# Nanobody substitutions against UPF0235 protein ENV95_02345

The target is the bacterial UPF0235 protein ENV95_02345.

Target sequence: MKISVKIKPRSRENSIEKIDDFHFLIRVKEPPVLQRANQAMIKILSEYLGLPKSKIRIVSGHKSKNKTVEIE

Starting nanobody, numbered sequentially along the chain: QVQLQESGGGLVMTGGSLRLSCAVSGRTLDVERSAWFRQAPGKEREFVSGMRWIGGKTYSADSVKDRFTISRDKTKNTVYLQMNSLKPEDTAVYYCAASRRYTDGDGSDDDLYDYWGQGTQVTVSS

The predicted pose of the binder on its target:
């Protein structure tokens, strides 16, 4: 399953807002450098979905605030 | 588009109890958590108690954790705050708040909450 994620790094809180079944807004405290924001996003998605991080992969947009993420 | 309406406030003697209700309507399927905040005259708004809707985990400020209990009726989409052993320092306007955001924290930061009720007055007389 693929979802679209807009990431907001350097936020006050780590949070996930579900816009719809396929679109998410994810806030992370981490800066947008050296994959720190991407790693924080995967961590909070893992907790939110109840899935191991190995089932969550960024398939496009690694350096972009607009990412495509594959689940499983 | 979540609307919140508090009720159940009023005047009560020290040591008494009240139950506040918060009716949640609109796009309620996406609500992740609810909370109660309060504001006494001349003071900053402060976190009282909150809960996640999924799983039901609750959080309370240290000053109330032994006396106040948050709960939810899923069938009515109503959030409650049971307040026991009330003290004059509990006098405040109590606000219900809701968020569509999941967070890994306790939800005590009011910036997390996008939807707020109008408030209900609780007055505890000595």
């Amino acid at each position: 399953m693929k979802i679209s994620v807009k990431i907001k790094p350097r936020s006050r809180e780590n949070s996930i807002e579900k816009i719809d079944d396929f679109h998410f807004l994810i806030r992370v405290k981490e800066p947008p450098v050296l994959q720190r924001a991407n790693q924080a996003m995967i961590k909070i998605l893992s907790e939110y979905l109840g899935l191991p991080k190995s089932k969550i992969r960024i398939v496009s947009g690694h350096k972009s605030k607009n990412k495509t993420v594959e689940i499983e | 588009q979540v609307q919140l309406q508090e009720s159940g406030g009023g005047l009560v003697m020290t040591g008494g109890s009240l139950r506040l209700s918060c009716a949640v309507s609109g796009r309620t399927l996406d609500v992740e958590r609810s909370a109660w905040f309060r504001q006494a005259p001349g003071k900053e708004r402060e976190f009282v108690s909150g809960m996640r809707w999924i799983g039901g985990k609750t959080y309370s400020a240290d000053s109330v954790k032994d006396r106040f209990t948050i709960s939810r009726d899923k069938t009515k989409n109503t959030v409650y705050l049971q307040m026991n052993s009330l003290k004059p320092e509990d006098t405040a306007v109590y606000y219900c708040a809701a968020s569509r955001r999941y967070t890994d924290g306790d939800g005590s930061d009011d910036d997390l909450y996008d939807y707020w009720g109008q408030g209900t007055q609780v007055t505890v007389s000595s």

All structures and binding effects described here are computed by a prediction model, not measured in a laboratory.

## Round 1

Changing the binder's arginine 101 to lysine and aspartate 109 to histidine, both in CDR3, raises predicted affinity. Lys101 still packs against target Ser15 and Glu17 but no longer crowds the like-charged Arg27. His109 trades a salt bridge with target Arg12 for a hydrogen bond and rests against Glu13, which Asp109 probably repelled. Relief of either repulsion could contribute. This variant becomes the template, the best design so far, on which further substitutions are made.

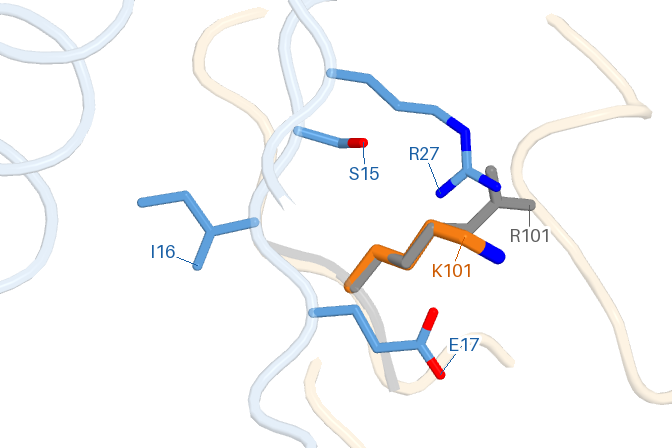
Arginine 101 to lysine near target Ser15, Glu17 and Arg27, with the old side chain gray, the new one orange and target residues blue. In every panel, a dashed line is a polar contact in that particular model; the description keeps to bonds found in a majority of the models.

## Round 2

Leucine 29 to serine in CDR1, with glycine 55 to serine in CDR2, is predicted to be very harmful. The model cannot place the variant reliably on the target. Neither original residue makes a steady target contact, so the contacts do not explain the loss. The template is unchanged.

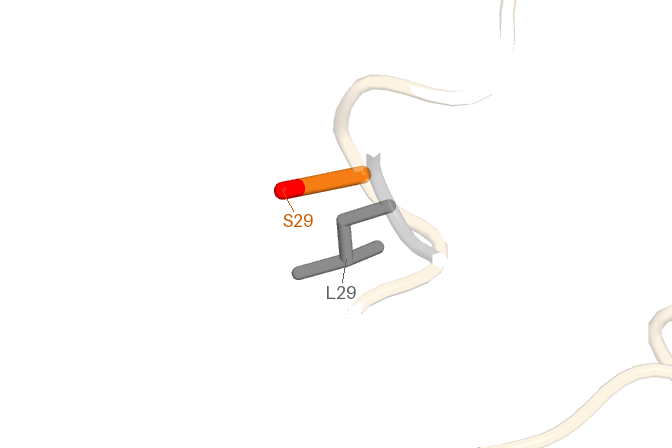
Leucine 29 to serine, with no target residue close enough to draw.

## Round 3

Isoleucine 54 to valine and glycine 55 to serine together bring a large predicted loss. No dependable binding mode emerges, although neither CDR2 position steadily touches the target in the template. An altered loop shape is possible but unproven, and the pair is dropped.

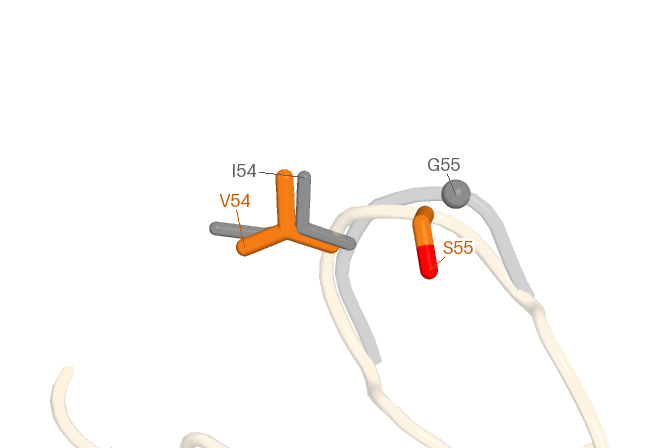
Isoleucine 54 to valine and glycine 55 to serine, superimposed on the template with no target residue nearby.

## Round 4

With aspartate 30 to serine in CDR1 and glycine 55 to serine, predicted affinity falls sharply. The complex is again uncertain, and again no steady contact accounts for it. Ser55 is common to these losses but has not been tested alone. The template stays.

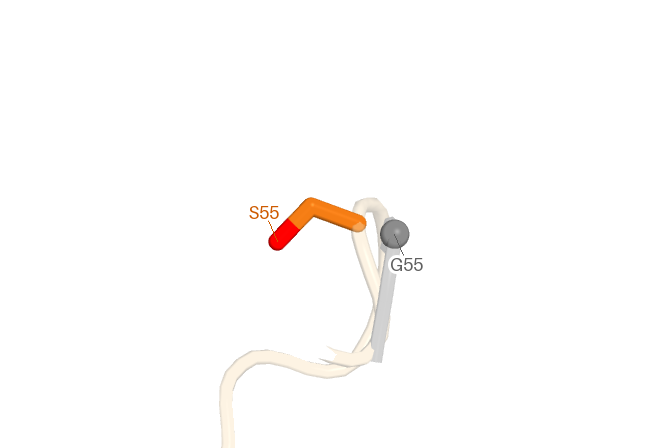
Glycine 55 to serine in superimposed designs, with no target residue in range.

## Round 5

Tyrosine 102 to tryptophan and leucine 112 to valine, both in CDR3, are strongly disfavored by the calculation. In the template, Tyr102 hydrogen-bonds backbone to backbone with target Ile16, on a strand, and packs against Ile16 and the helix residues Ile44 and Tyr48. Leu112 only grazes target Glu13 and Ser15. Tryptophan may fit the hydrophobic site poorly, but the variant has no reliable pose to confirm this and is discarded.

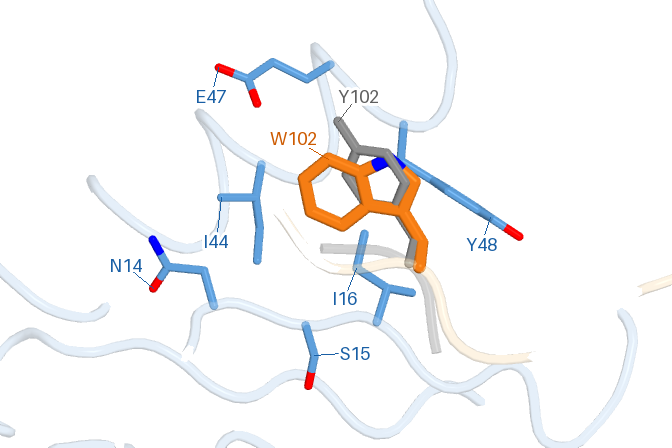
Tyrosine 102 to tryptophan beside target Ile16, Ile44, Glu47 and Tyr48.

## Round 6

Glycine 55 to serine with arginine 100 to leucine gives a large predicted loss. Arg100, in CDR3, forms a salt bridge with target Glu17 and a hydrogen bond to the backbone of target Lys18. A leucine side chain can make neither, although Ser55 may also contribute. The binder's placement becomes uncertain, and the template stands.

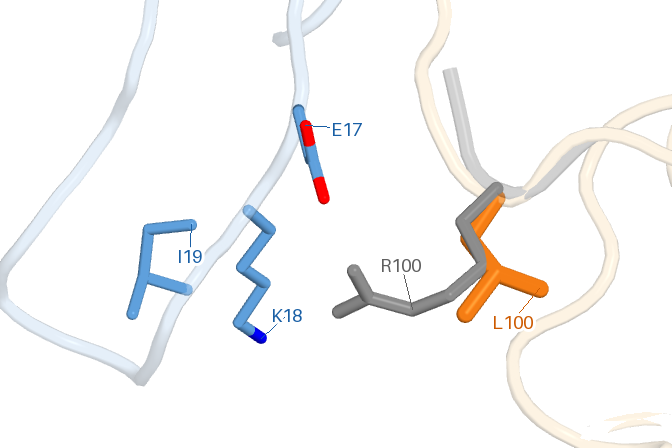
Arginine 100 to leucine in superimposed designs, near target Glu17, Lys18 and Ile19.

## Round 7

Predicted affinity drops steeply with lysine 101 to threonine and threonine 103 to glutamine. In the template, Lys101 lies against target Ser15 and Glu17, while Thr103 hydrogen-bonds to target Glu13 and the Asn14 backbone. Threonine lacks lysine's reach and positive charge beside this acidic surface, and glutamine may be too long for the close hydrogen bonds. No credible complex is obtained, and neither substitution is kept.

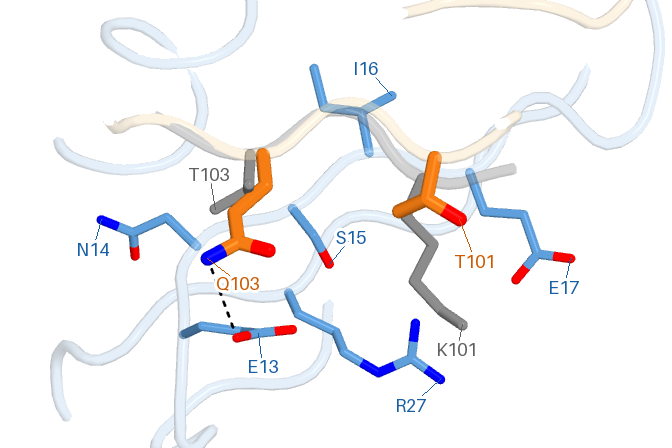
Lysine 101 to threonine and threonine 103 to glutamine along target Glu13 to Glu17.

## Round 8

Glutamate 32 to alanine in CDR1, combined with glycine 55 to serine, is predicted to be harmful. Ala32, like the glutamate, only brushes target Tyr48, and Ser55 comes lightly against Glu47 and Tyr48. Binder Ile54 gains packing on target Tyr48 and Leu49, and Lys101 gains a salt bridge to Glu13. However, Lys101 leaves Glu17, and Thr103 loses its hydrogen bonds to Glu13 and Asn14. These losses may outweigh the gains, and the template is retained.

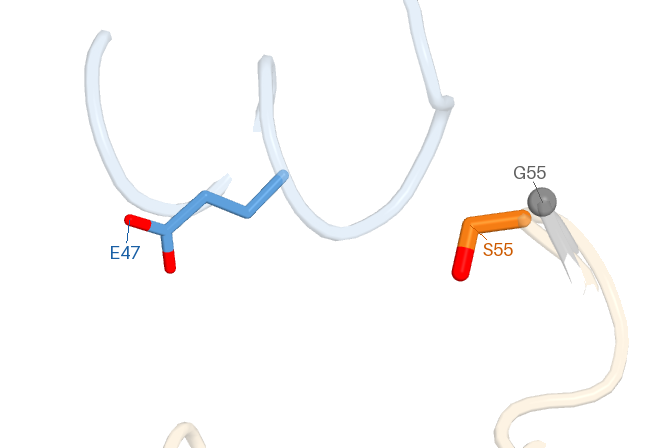
Glycine 55 to serine in superimposed designs, beside target Glu47.

## Round 9

The calculation strongly disfavors aspartate 110 to tyrosine with aspartate 111 to glutamate, both in CDR3. Asp110 has no steady target contact, while Asp111 forms a salt bridge with target Arg12 near the like-charged Glu13. Glutamate preserves the charge but extends it, which might upset that arrangement, and the bulky tyrosine could disturb the loop. The variant has no trustworthy pose and is set aside.

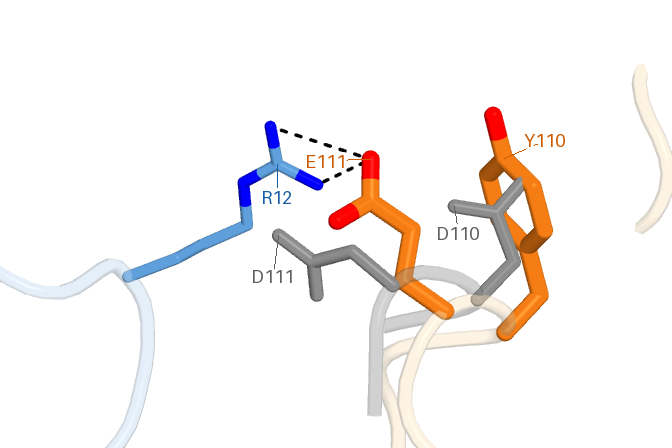
Aspartate 110 to tyrosine and aspartate 111 to glutamate near target Arg12.

## Round 10

Tyrosine 102 to phenylalanine and leucine 112 to histidine are predicted to be very harmful together. Phenylalanine keeps the ring that packs on target Ile16, Ile44 and Tyr48 and removes only the hydroxyl, while histidine puts a polar ring at the interface edge. The resulting complex is too uncertain to show which matters. The template stays.

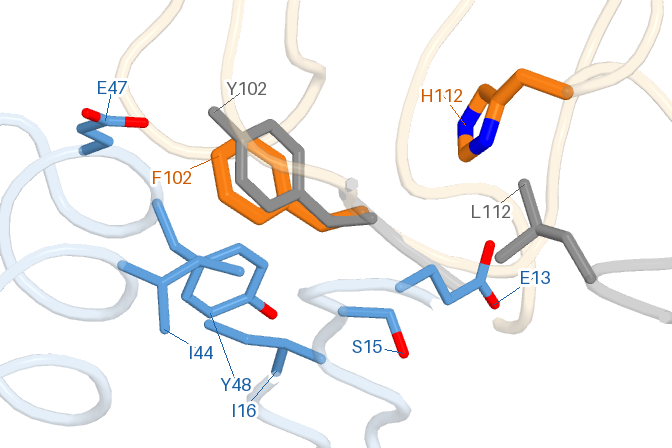
Tyrosine 102 to phenylalanine and leucine 112 to histidine with target Glu13, Ser15, Ile16, Ile44 and Tyr48.

## Round 11

A large predicted loss follows threonine 103 to aspartate and aspartate 104 to tyrosine. Asp103 would put a negative charge where threonine hydrogen-bonds to target Glu13. Tyr104 removes a charge near target Glu47, but replaces a compact residue that packs against and hydrogen-bonds to Asn14. Either could disrupt contact with this target loop. The model finds no convincing placement, and the pair is dropped.

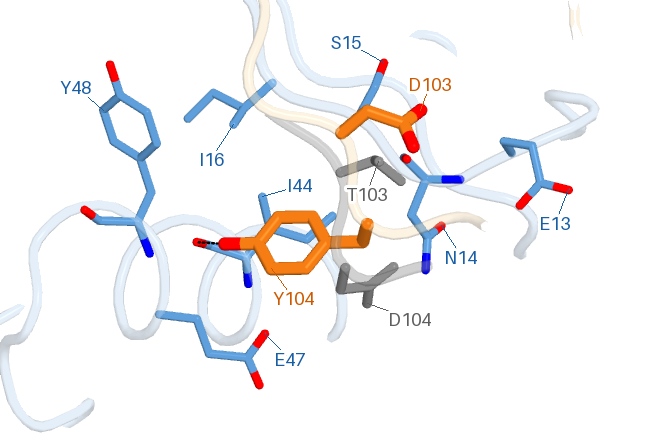
Threonine 103 to aspartate and aspartate 104 to tyrosine near target Glu13, Asn14 and Glu47.

## Round 12

With glutamate 32 to phenylalanine and tyrosine 102 to asparagine, predicted affinity falls greatly. Small, polar asparagine is unlikely to reproduce tyrosine's packing on target Ile16, Ile44 and Tyr48, while Phe32 adds bulk where glutamate scarcely reaches Tyr48. No reliable pose is found, and the template is unchanged.

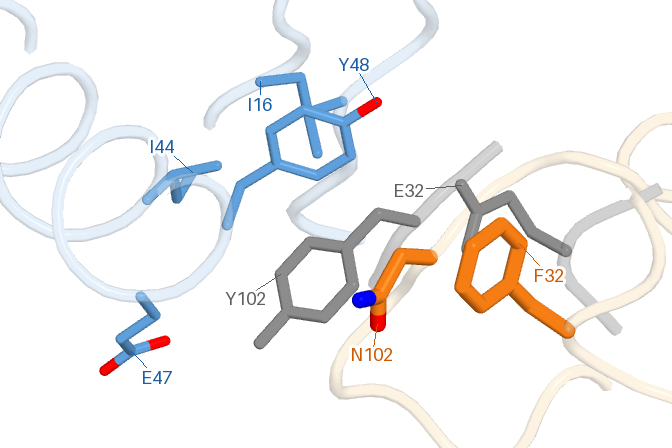
Glutamate 32 to phenylalanine and tyrosine 102 to asparagine near target Ile16, Ile44, Glu47 and Tyr48.

## Round 13

Arginine 52 to isoleucine and isoleucine 54 to valine, both in CDR2, are predicted to be helpful. Neither position had a steady target contact, but the binder now shifts so that Ile52 packs on target Glu47 and Tyr48, and Val54 on Tyr48. Binder Glu32 also packs against and hydrogen-bonds to Tyr48, and Gly55 forms a backbone hydrogen bond with it.

In exchange, Arg100 loses its bonds to target Glu17 and Lys18, and Lys101 its packing on Glu17. Compact hydrophobic side chains around the aromatic Tyr48 plausibly more than compensate. This variant becomes the template.

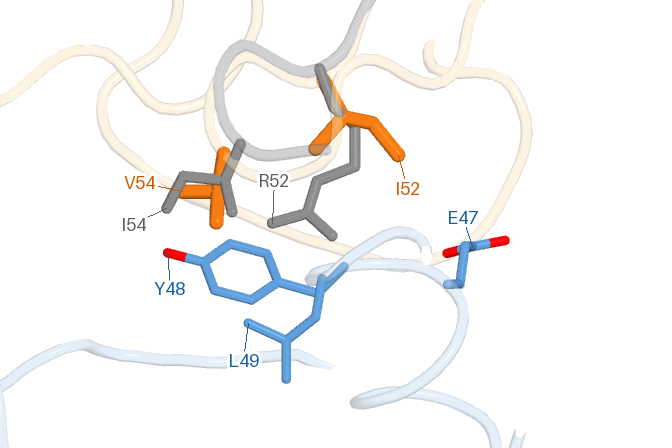
Arginine 52 to isoleucine and isoleucine 54 to valine in superimposed designs, beside target Glu47, Tyr48 and Leu49.

## Round 14

Glutamate 32 to glutamine with lysine 101 to serine produces a large predicted loss. Gln32 keeps the hydrogen bond to target Tyr48 but not the packing. Ser101 makes no steady contact, whereas Lys101 forms a salt bridge with target Glu13 in this template. As in round 7, a short neutral residue seems a poor replacement for lysine, though both tests involve another substitution. Neither change is kept.

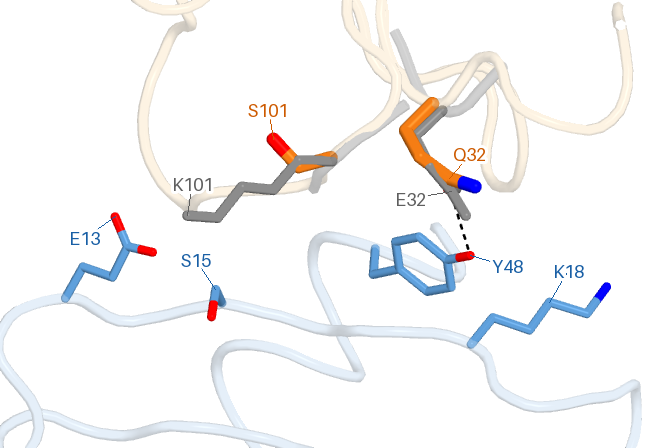
Glutamate 32 to glutamine and lysine 101 to serine with target Glu13, Ser15, Lys18 and Tyr48.

## Round 15

Glycine 55 to serine and serine 99 to aspartate are heavily disfavored by the calculation. Gly55 hydrogen-bonds to the backbone of target Tyr48, and Ser99, in CDR3, has no steady target contact. Serine could alter that backbone geometry, and aspartate adds a charge to the loop, but the uncertain complex leaves the cause open. The template stands.

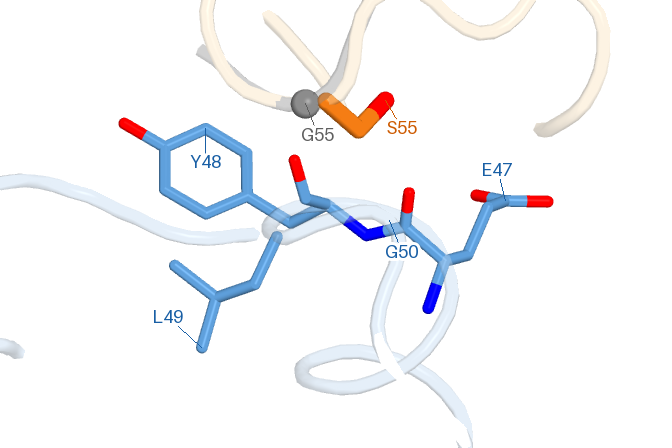
Glycine 55 to serine in superimposed designs, next to target Glu47 to Gly50.

## Round 16

Predicted affinity falls sharply with valine 54 to leucine and tyrosine 59 to glutamate in CDR2. Leucine changes the shape that packs against target Tyr48. Tyr59 hydrogen-bonds to target Glu47, which a glutamate would probably repel. The variant cannot be placed with confidence and is discarded.

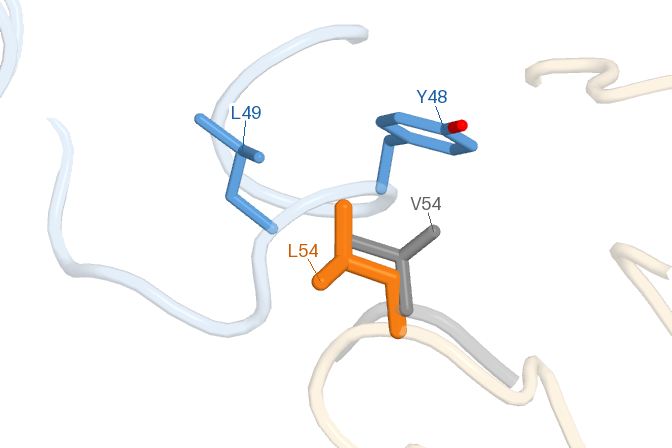
Valine 54 to leucine in superimposed designs, beside target Tyr48 and Leu49.

## Round 17

Isoleucine 52 to valine with tyrosine 102 to histidine is predicted to be very harmful. Valine offers less surface to target Glu47 and Tyr48. Histidine is smaller and more polar than Tyr102, which here hydrogen-bonds to Glu47 as well as packing on Ile16, Ile44 and Tyr48. Poorer packing could explain the absence of a dependable pose. The template is retained.

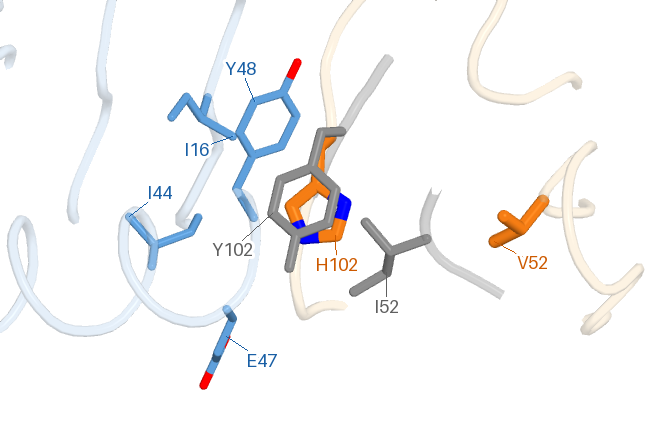
Isoleucine 52 to valine and tyrosine 102 to histidine near target Ile16, Ile44, Glu47 and Tyr48.

## Round 18

Glutamate 32 to alanine and glycine 55 to serine bring a large predicted gain. Both positions give up their hydrogen bonds to target Tyr48: Ala32 only grazes it, and Ser55 lies lightly along Glu47 to Gly50. Lys101 regains packing on target Ser15 and Glu17. Target Glu47 loses its contacts with binder Ile52, Tyr59 and Tyr102, and now lies near the like-charged Asp104.

Better seating of CDR3 may contribute, but the contacts do not fully explain so large a gain. The same pair was disfavored in round 8, so its predicted benefit depends on the substitutions at 52 and 54, the only differences between the templates. Both changes are kept.

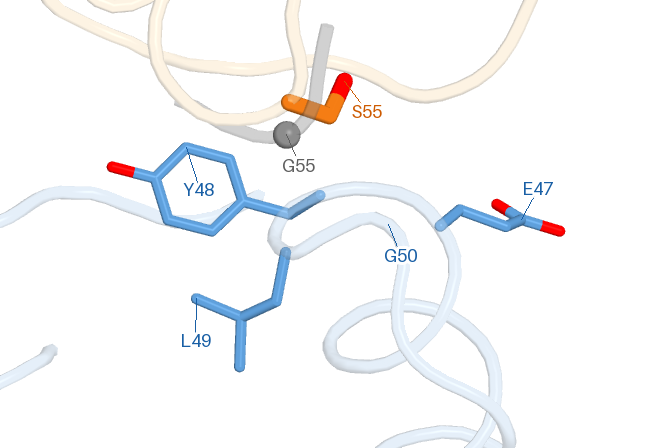
Glycine 55 to serine beside target Glu47, Tyr48, Leu49 and Gly50.

## Final design and target preferences

The round 18 variant is the best overall, with a confidently modelled interface and much higher predicted affinity than the start. It carries Ala32, Ile52, Val54, Ser55, Lys101 and His109.

Final sequence: QVQLQESGGGLVMTGGSLRLSCAVSGRTLDVARSAWFRQAPGKEREFVSGMIWVSGKTYSADSVKDRFTISRDKTKNTVYLQMNSLKPEDTAVYYCAASRKYTDGDGSHDDLYDYWGQGTQVTVSS

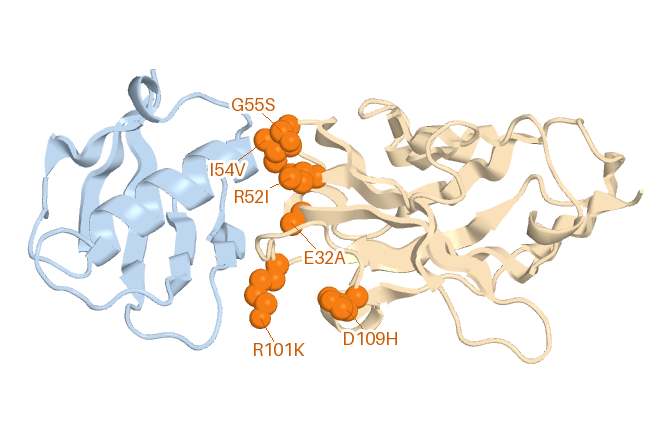
The final complex, with the target pale blue, the binder pale orange and side chains that differ from the start as orange spheres.

The predictions favor a binder that engages both the target's Glu13 to Glu17 segment and the helix around Tyr48. Binder Tyr102 links them, pairing its backbone with Ile16 and packing on Ile16, Ile44 and Tyr48. Position 101 suits a long, positive lysine that forms a salt bridge with Glu13 and lies across Ser15 and Glu17. At 104, a compact aspartate hydrogen-bonds to Asn14 despite the nearby Glu47. In CDR2, branched hydrophobic residues are favored, with Ile52 on Tyr48 and Val54 on Tyr48 and Leu49. Small Ala32 and Ser55 are favored together in that setting.

The predictions argue against replacing Tyr102, putting short neutral residues at 101, or introducing acidic residues at 103 and 59, which face target Glu13 and Glu47. Because every substitution was tested in a pair, these preferences for individual positions remain inferences.